# Designing a minibinder for a Dentiscutata erythropus protein

The target is 21485_t:CDS:1 from the fungus Dentiscutata erythropus, and the sequence used may be one domain of it. The site is a long helical face mixing greasy and polar side chains. An 83-residue minibinder lays two helices along it.

Target sequence: MSNKIFDNYFKNLDKILSINGEITNLQAKLINEFDKLKDLDSTSPEYEELCLNIETNNIILVNLLEEYTDFININTIEGDKYIEEKFNLTNNITKYLLEIKKR

Starting binder: SEEQLRRERAIFREFYAEMFPLQSVFAEVLGELIEAARRFKESGSPSIDDYRDALYKLWVIRVLIVRSQVRAAERLREVEEEE

Backbone model:
């Protein structure tokens, strides 16, 4: 029974860590792209190409950050809700059994 | 056991209390990143530093989030291994 809570939390944690690694790599790439941009003439075709790459990578980054948030919310909120539901279910079964004995 | 459930509940309550403000700040800084990216597209070079600052803040917040998630996992593992 505790294994189910344990498994769900660790399954979601593995996903969080994976997405976090992807975000870290992409952030490093974006920082490097911004540094290269400072060395380029703003009228050059290389500048334009790099700006398009930055825009593309930013879209990917925002999507990763949103997915990361979803899994963080799941692990933070659903784990707590699951424990509360399990505790409440146990109490409700106990109450029902006591009512049967009383009759 | 009832004692294990109480310990697990306490771990999750502390974890939730720690995570709630981190998730709130994360959402705020993510908004800053999106706005900085918009300004970069519109005006170029002057917004780059704002974008870098937002990326740095998000990195710091992600470190704290991961530490909180991992610590809660370690505490749950300890409860499981004791009984």
């Amino acid at each position: 029974m505790s294994n189910k809570i344990f498994d769900n939390y660790f399954k979601n944690l593995d996903k969080i860590l994976s997405i976090n690694g992807e975000i870290t790599n992409l952030q490093a790439k974006l920082i490097n792209e911004f540094d290269k941009l400072k060395d380029l003439d703003s009228t050059s075709p290389e500048y334009e190409e790099l700006c398009l790459n930055i825009e593309t990578n930013n879209i990917i980054l925002v999507n990763l950050l949103e997915e990361y948030t979803d899994f963080i919310n799941i692990n933070t909120i659903e784990g707590d809700k699951y424990i509360e539901e399990k505790f409440n279910l146990t109490n409700n079964i106990t109450k029902y059994l006591l009512e049967i004995k009383k009759r | 056991s009832e004692e294990q459930l109480r310990r697990e509940r306490a771990i999750f309550r502390e974890f939730y209390a720690e995570m709630f403000p981190l998730q709130s700040v994360f959402a705020e800084v993510l908004g800053e990143l999106i706005e900085a990216a918009r300004r970069f597209k519109e005006s170029g070079s002057p917004s780059i530093d704002d974008y870098r600052d937002a990326l740095y803040k998000l990195w710091v917040i992600r470190v704290l989030i991961v530490r909180s998630q991992v610590r809660a996992a370690e505490r749950l593992r300890e409860v499981e291994e004791e009984e």

Nothing here is measured in a binding experiment; all structures and outcomes are computed predictions. Each candidate carries mutations in the binder and is compared with the incumbent, the best design so far.

## The middle of the face and its ends

What happens to binding with L30A and Q69K? It likely drops sharply, and no reliable complex emerges. In the starting design, binder Leu30 packs against target Leu65, while binder Gln69 hydrogen-bonds to target Asn75. Shrinking the first or charging the second could each be costly.

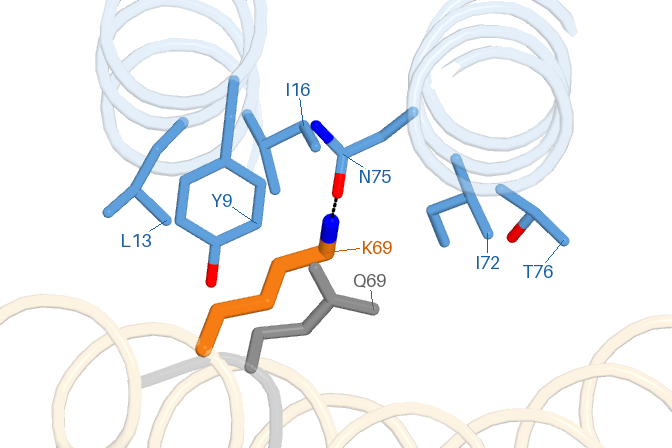
Q69K near target Tyr9, Ile72 and Asn75, with the old side chain gray, the new one orange and target residues blue. Dashes in these pictures mark polar contacts in a single prediction; the discussion ignores those that don't recur across predictions.

Does the binder attach better after F12Y and I65W? No, it is predicted to attach far less well, with no trustworthy placement. Binder Phe12 normally rests on target Gly79 and Ile83, and binder Ile65 on target Tyr68 and Ile72. Both replacements are larger, so crowding is plausible.

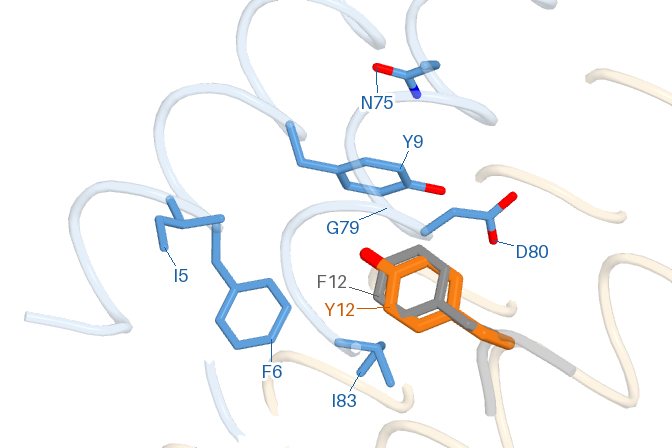
F12Y beside target Tyr9, Gly79 and Ile83.

Can Y51F, A73E and E80N be regarded as beneficial? No, they are predicted to be highly detrimental, leaving the arrangement uncertain. In the incumbent, binder Tyr51 and Glu80 hydrogen-bond to target Asn58 and Ser2, respectively. Binder Ala73 sits against target Tyr9 and Phe10, where a charge may be unwelcome, though no mutation is isolated.

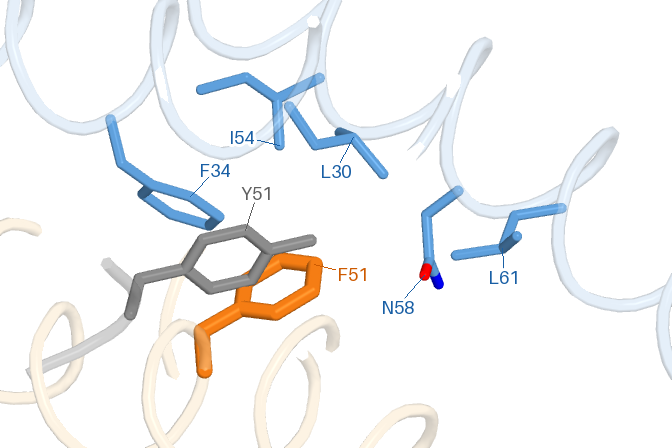
Y51F near target Phe34 and Asn58.

Do R9K, F12M and L58V loosen the binder's hold? No, the predicted hold is about the same. Binder positions 9 and 12 let go of target Ile83, while binder Val58 still meets target Leu65. New packing by binder Trp59 on target Thr24 and Gln27 may compensate.

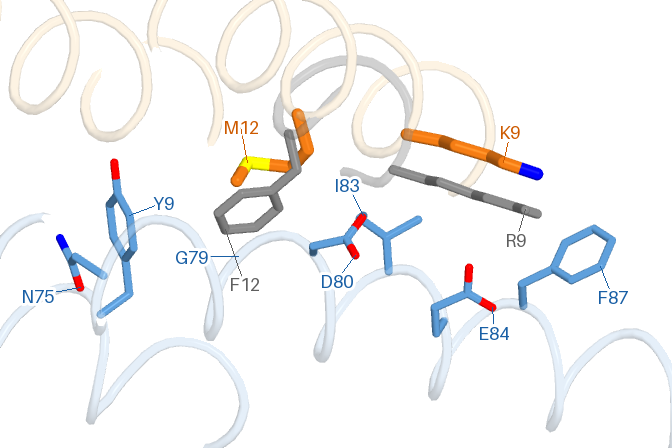
F12M and R9K near target Gly79, Ile83 and Phe87.

How does binding respond to R52P and Q69R? It likely falls steeply, and the binder cannot be placed with confidence. Proline removes binder Arg52's salt bridge to target Asp35 and may distort the helix. Arginine puts a long, charged group where binder Gln69 fits against target Ile72 and Asn75.

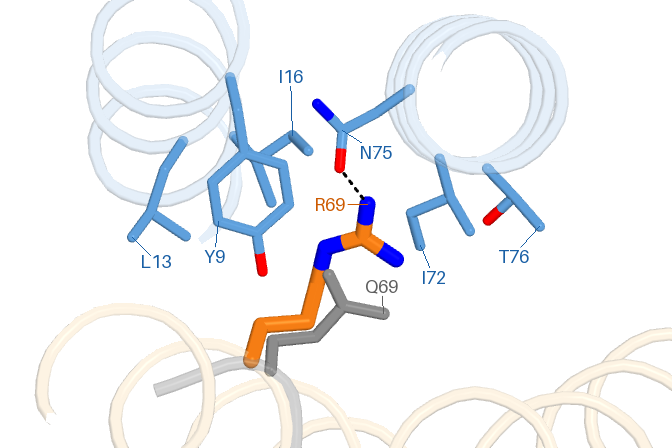
Q69R among target Tyr9, Ile72 and Asn75.

## Around target Phe34 and Ile72

Is attachment better after I48T? Yes, it is predicted to improve, and this candidate becomes the incumbent. Binder Thr48 touches target Phe34, as isoleucine did. Binder Arg52 now reaches that ring too, binder Phe40 leaves it, and binder Glu8 gains a salt bridge to target Lys86. The smaller side chain may let the helices settle differently.

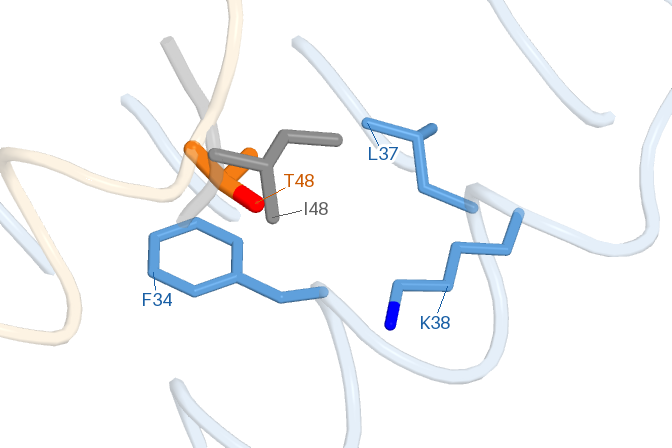
I48T beside target Phe34, Leu37 and Lys38.

Does Q23M benefit engagement of the target? No, it is predicted to be inconsequential. Binder Gln23's hydrogen bond to target Asn73 gives way to methionine packing on target Asn73 and Thr76, with the Ile72 contact retained. The trade seems even.

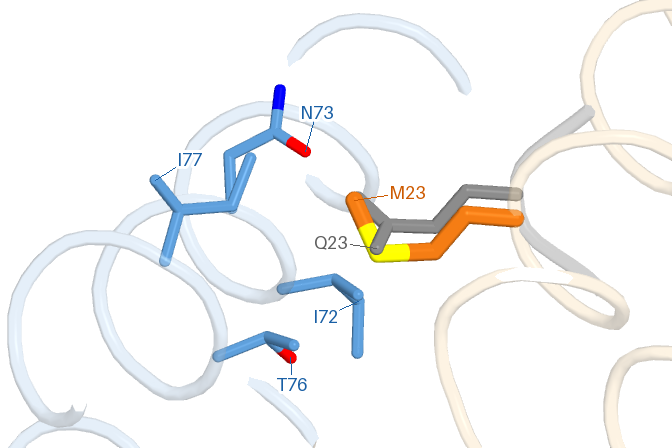
Q23M near target Ile72, Asn73 and Thr76.

Do R52S, I65Y and Q69K weaken the hold? Yes, the modelled hold is greatly reduced, with no dependable complex. Serine cannot reproduce binder Arg52's salt bridge, tyrosine adds bulk near target Tyr68, and lysine replaces the amide bonded to target Tyr9 and Asn75. Positive charge at binder position 69 is a recurring suspect, though always accompanied by other mutations.

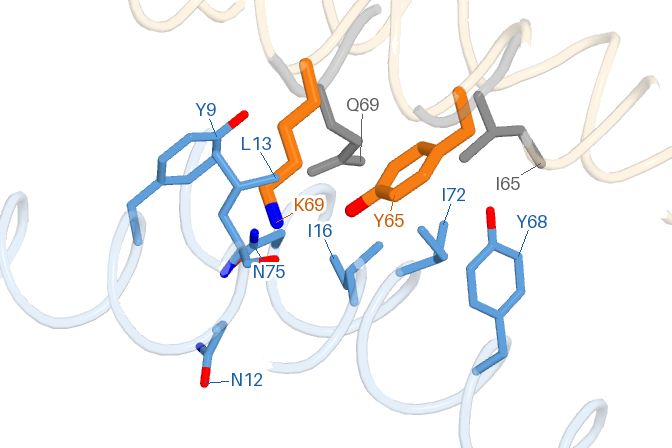
Q69K and I65Y near target Tyr68, Ile72 and Asn75, with the candidate laid onto the earlier design's pose.

What do F40Y and Y51H do to binding? It likely goes down a long way. Binder His51 keeps tyrosine's contact with target Phe34 and hydrogen bond to target Asn58. Binder Tyr40 bonds to the backbone of target Cys51 but loses phenylalanine's packing on target Leu37. Its hydroxyl may displace the ring, though the pair is not separated.

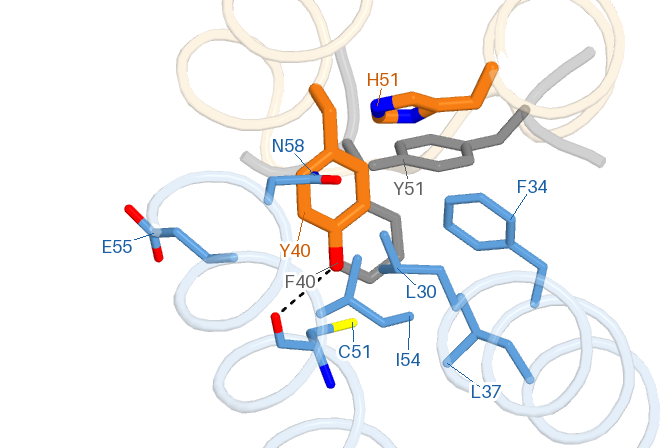
F40Y and Y51H among target Phe34, Leu37, Cys51 and Asn58.

## The aromatic patches at either end

Do F15H and Y51Q help the binder attach? Yes, it is predicted to attach better, and both mutations are carried forward. Binder Phe15 only grazed the target, whereas His15 hydrogen-bonds to target Tyr9. Binder Gln51 preserves tyrosine's packing on target Phe34 and bond to target Asn58 with less bulk. Either could explain the gain.

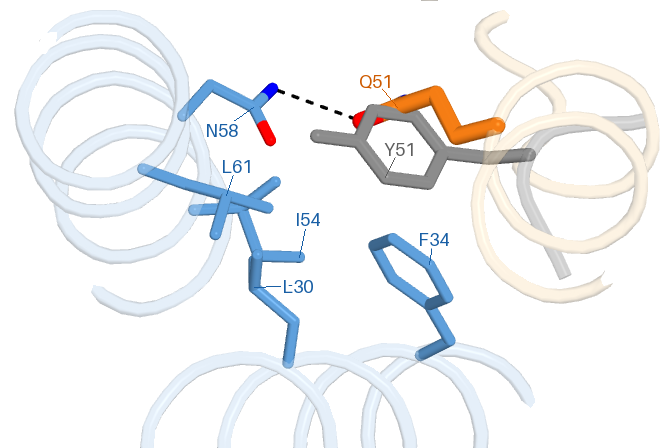
Y51Q near target Phe34 and Asn58.

Are A27N, Q51L and E80L beneficial? Yes, the model favors them, and all three join the incumbent. Binder Leu51 swaps the hydrogen bond to target Asn58 for packing and keeps target Phe34. Binder Leu80 offers target Phe6 a greasier partner than glutamate, while binder Asn27 newly brushes target Thr69. Better nonpolar matching is a plausible reason, but the credit cannot be divided.

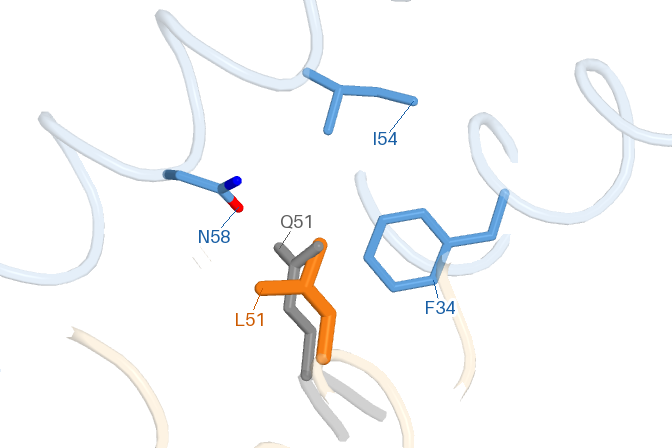
Q51L beside target Phe34, Ile54 and Asn58.

Does T48F reduce the hold? Yes, the predicted hold is much weaker. Binder Phe48 reaches target Lys38 as well as Phe34, but binder Arg52 loses its packing on Phe34. With threonine ahead of both isoleucine and phenylalanine, this spot appears to prefer a small side chain.

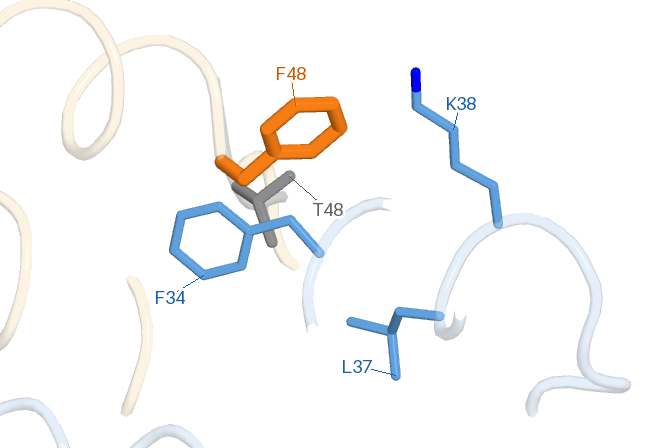
T48F against target Phe34, Leu37 and Lys38.

Where does A72T take binding? It likely stays put. Binder Ala72 skims target Tyr9 and threonine packs against it, but the added contact seems to matter little.

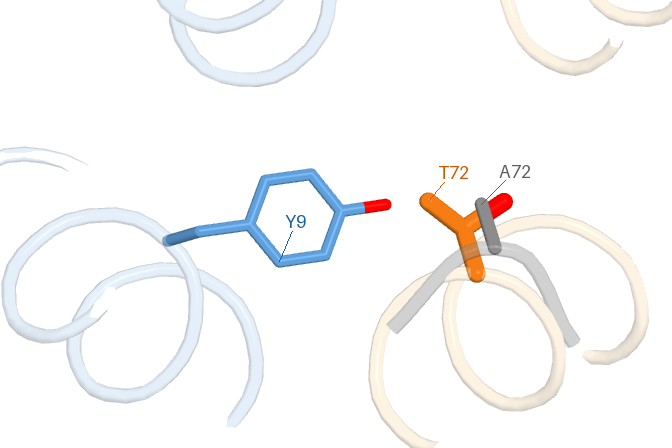
A72T next to target Tyr9.

## The central stretch and its flanks

Does L33F make the binder attach better? No, predicted attachment is about as before. Binder Leu33 touches target Leu61, and phenylalanine extends to target Asn58 and Val62. There is apparently room for a ring but no reward.

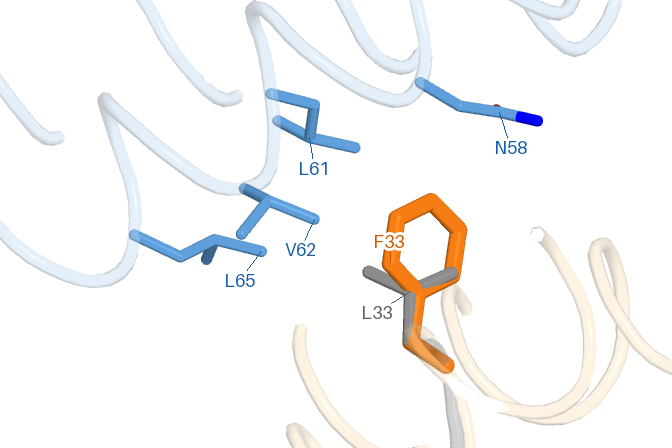
L33F near target Asn58, Leu61 and Val62.

Is L33F beneficial together with W59N and R62Q? No, the combination is computed to be inconsequential. Binder Phe33 makes the same contacts, and binder Asn59 hydrogen-bonds to target Gln27, which tryptophan only grazed. Binder Gln62 keeps arginine's bonds to target Asn20 and Gln27 but loses target Ile23 and Thr24. A neutral polar group seems adequate in this combination.

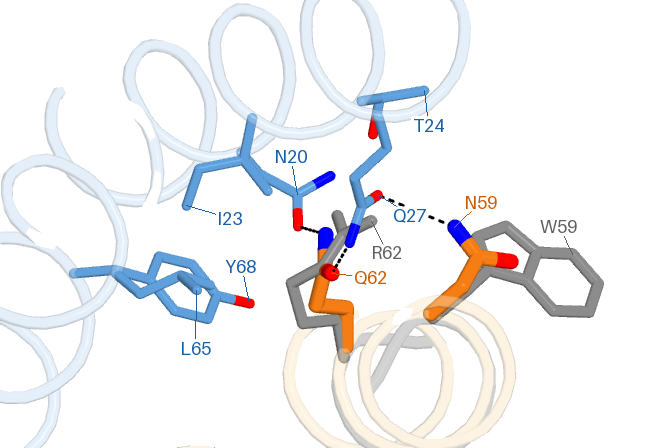
R62Q and W59N near target Asn20, Thr24 and Gln27.

Do R52K and L55F loosen the hold? Yes, the predicted hold is reduced. Binder Lys52 retains the salt bridge to target Asp35. Binder Phe55 adds target Ile31 and Leu61 to leucine's contacts, while binder Gln69 slips off target Ile72. The ring may wedge the helix outward, but the contacts alone do not settle the cause.

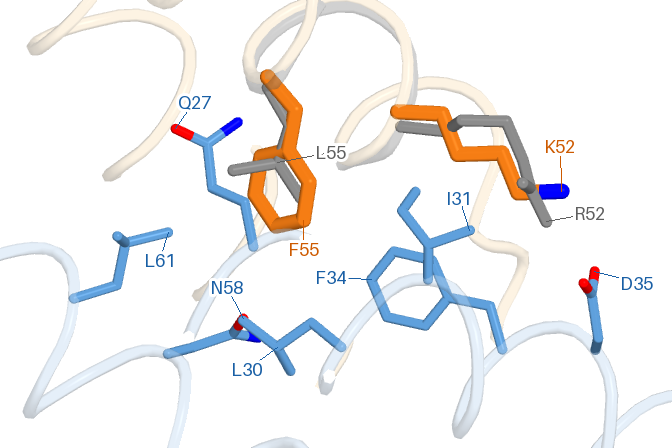
L55F and R52K near target Gln27, Ile31, Phe34 and Asp35.

What becomes of binding with R9Q? It likely stays level. Binder Gln9 keeps arginine's packing on target Ile83 and adds target Phe87, suggesting that the charge is dispensable.

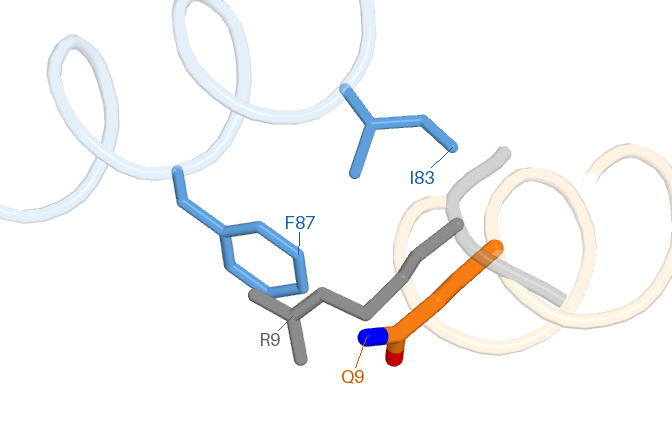
R9Q beside target Ile83 and Phe87.

Is the binder better attached after F40M? No, predicted attachment is far poorer, and no convincing complex forms. Binder Phe40 packs on target Leu37, Cys51, Ile54 and Glu55. Methionine is also greasy, so the ring's flat, rigid shape probably matters.

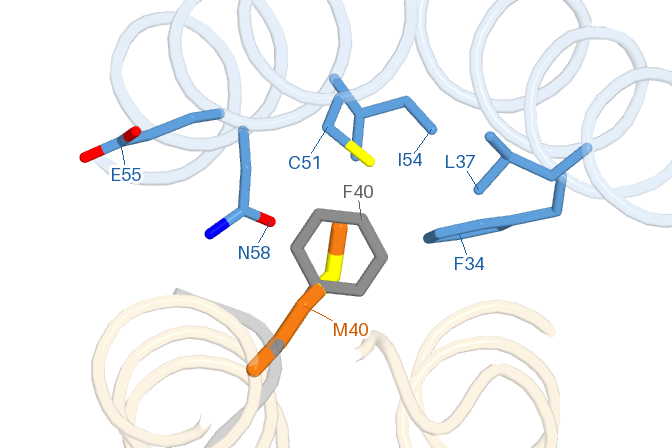
F40M among target Leu37, Cys51, Ile54 and Glu55.

Can F26H and V70F be counted as beneficial? No, they are predicted to be detrimental. Binder His26 keeps phenylalanine's contact with target Tyr68 but loses target Leu65 and Thr69. Binder position 70 shifts from target Leu13 to Leu17, and binder Gln69 loses its bond to target Asn75. Either lost packing or added bulk could be responsible.

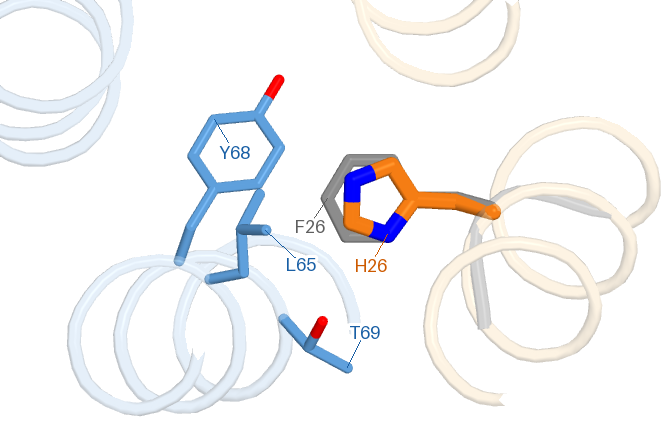
F26H near target Leu65, Tyr68 and Thr69, with the old binder laid onto the new pose.

## What this target wants from a binder

The best design carries F15H, A27N, I48T, Y51L and E80L. Its predicted binding is far better than the start's, and its interface is modelled with confidence.

Final binder: SEEQLRRERAIFREHYAEMFPLQSVFNEVLGELIEAARRFKESGSPSTDDLRDALYKLWVIRVLIVRSQVRAAERLREVLEEE

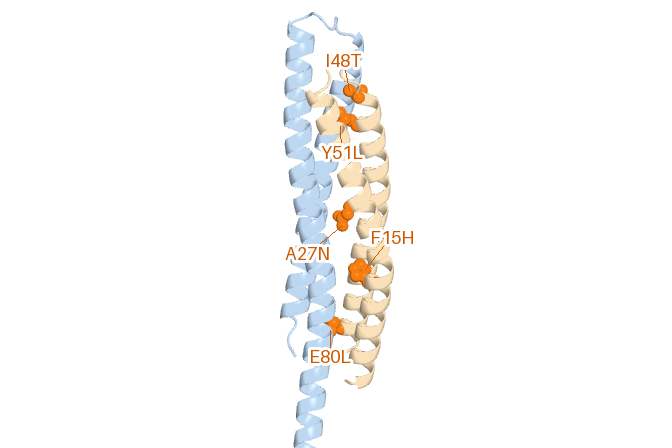
The final complex, with the target pale blue, the binder pale orange and side chains that differ from the start as orange spheres.

The clearest predicted preferences, each resting on single mutations, are phenylalanine at binder position 40, against target Leu37 and Ile54, and small threonine at binder position 48, beside target Phe34. Combined mutations also favor leucines at binder positions 51 and 80, facing target Phe34 and Phe6.

More tentatively, the predictions favor keeping binder Phe26, Leu30, Leu55 and Ile65 as the nonpolar middle, and compact Val70 and Ala73 near target Leu13, Tyr9 and Phe10. They favor polar partners in the right places: binder Gln69 for target Asn75, binder Arg52 for target Asp35, and a hydrogen-bonding residue at binder position 62 for target Asn20 and Gln27. Binder positions 9, 23, 33 and 72 tolerate the replacements tried.

The predictions argue against replacing binder Phe40 or enlarging position 48 and, less certainly, against positive charge at 69 or aromatic rings at 55, 65 and 70. On this face, extra contacts alone do not bring better predicted binding.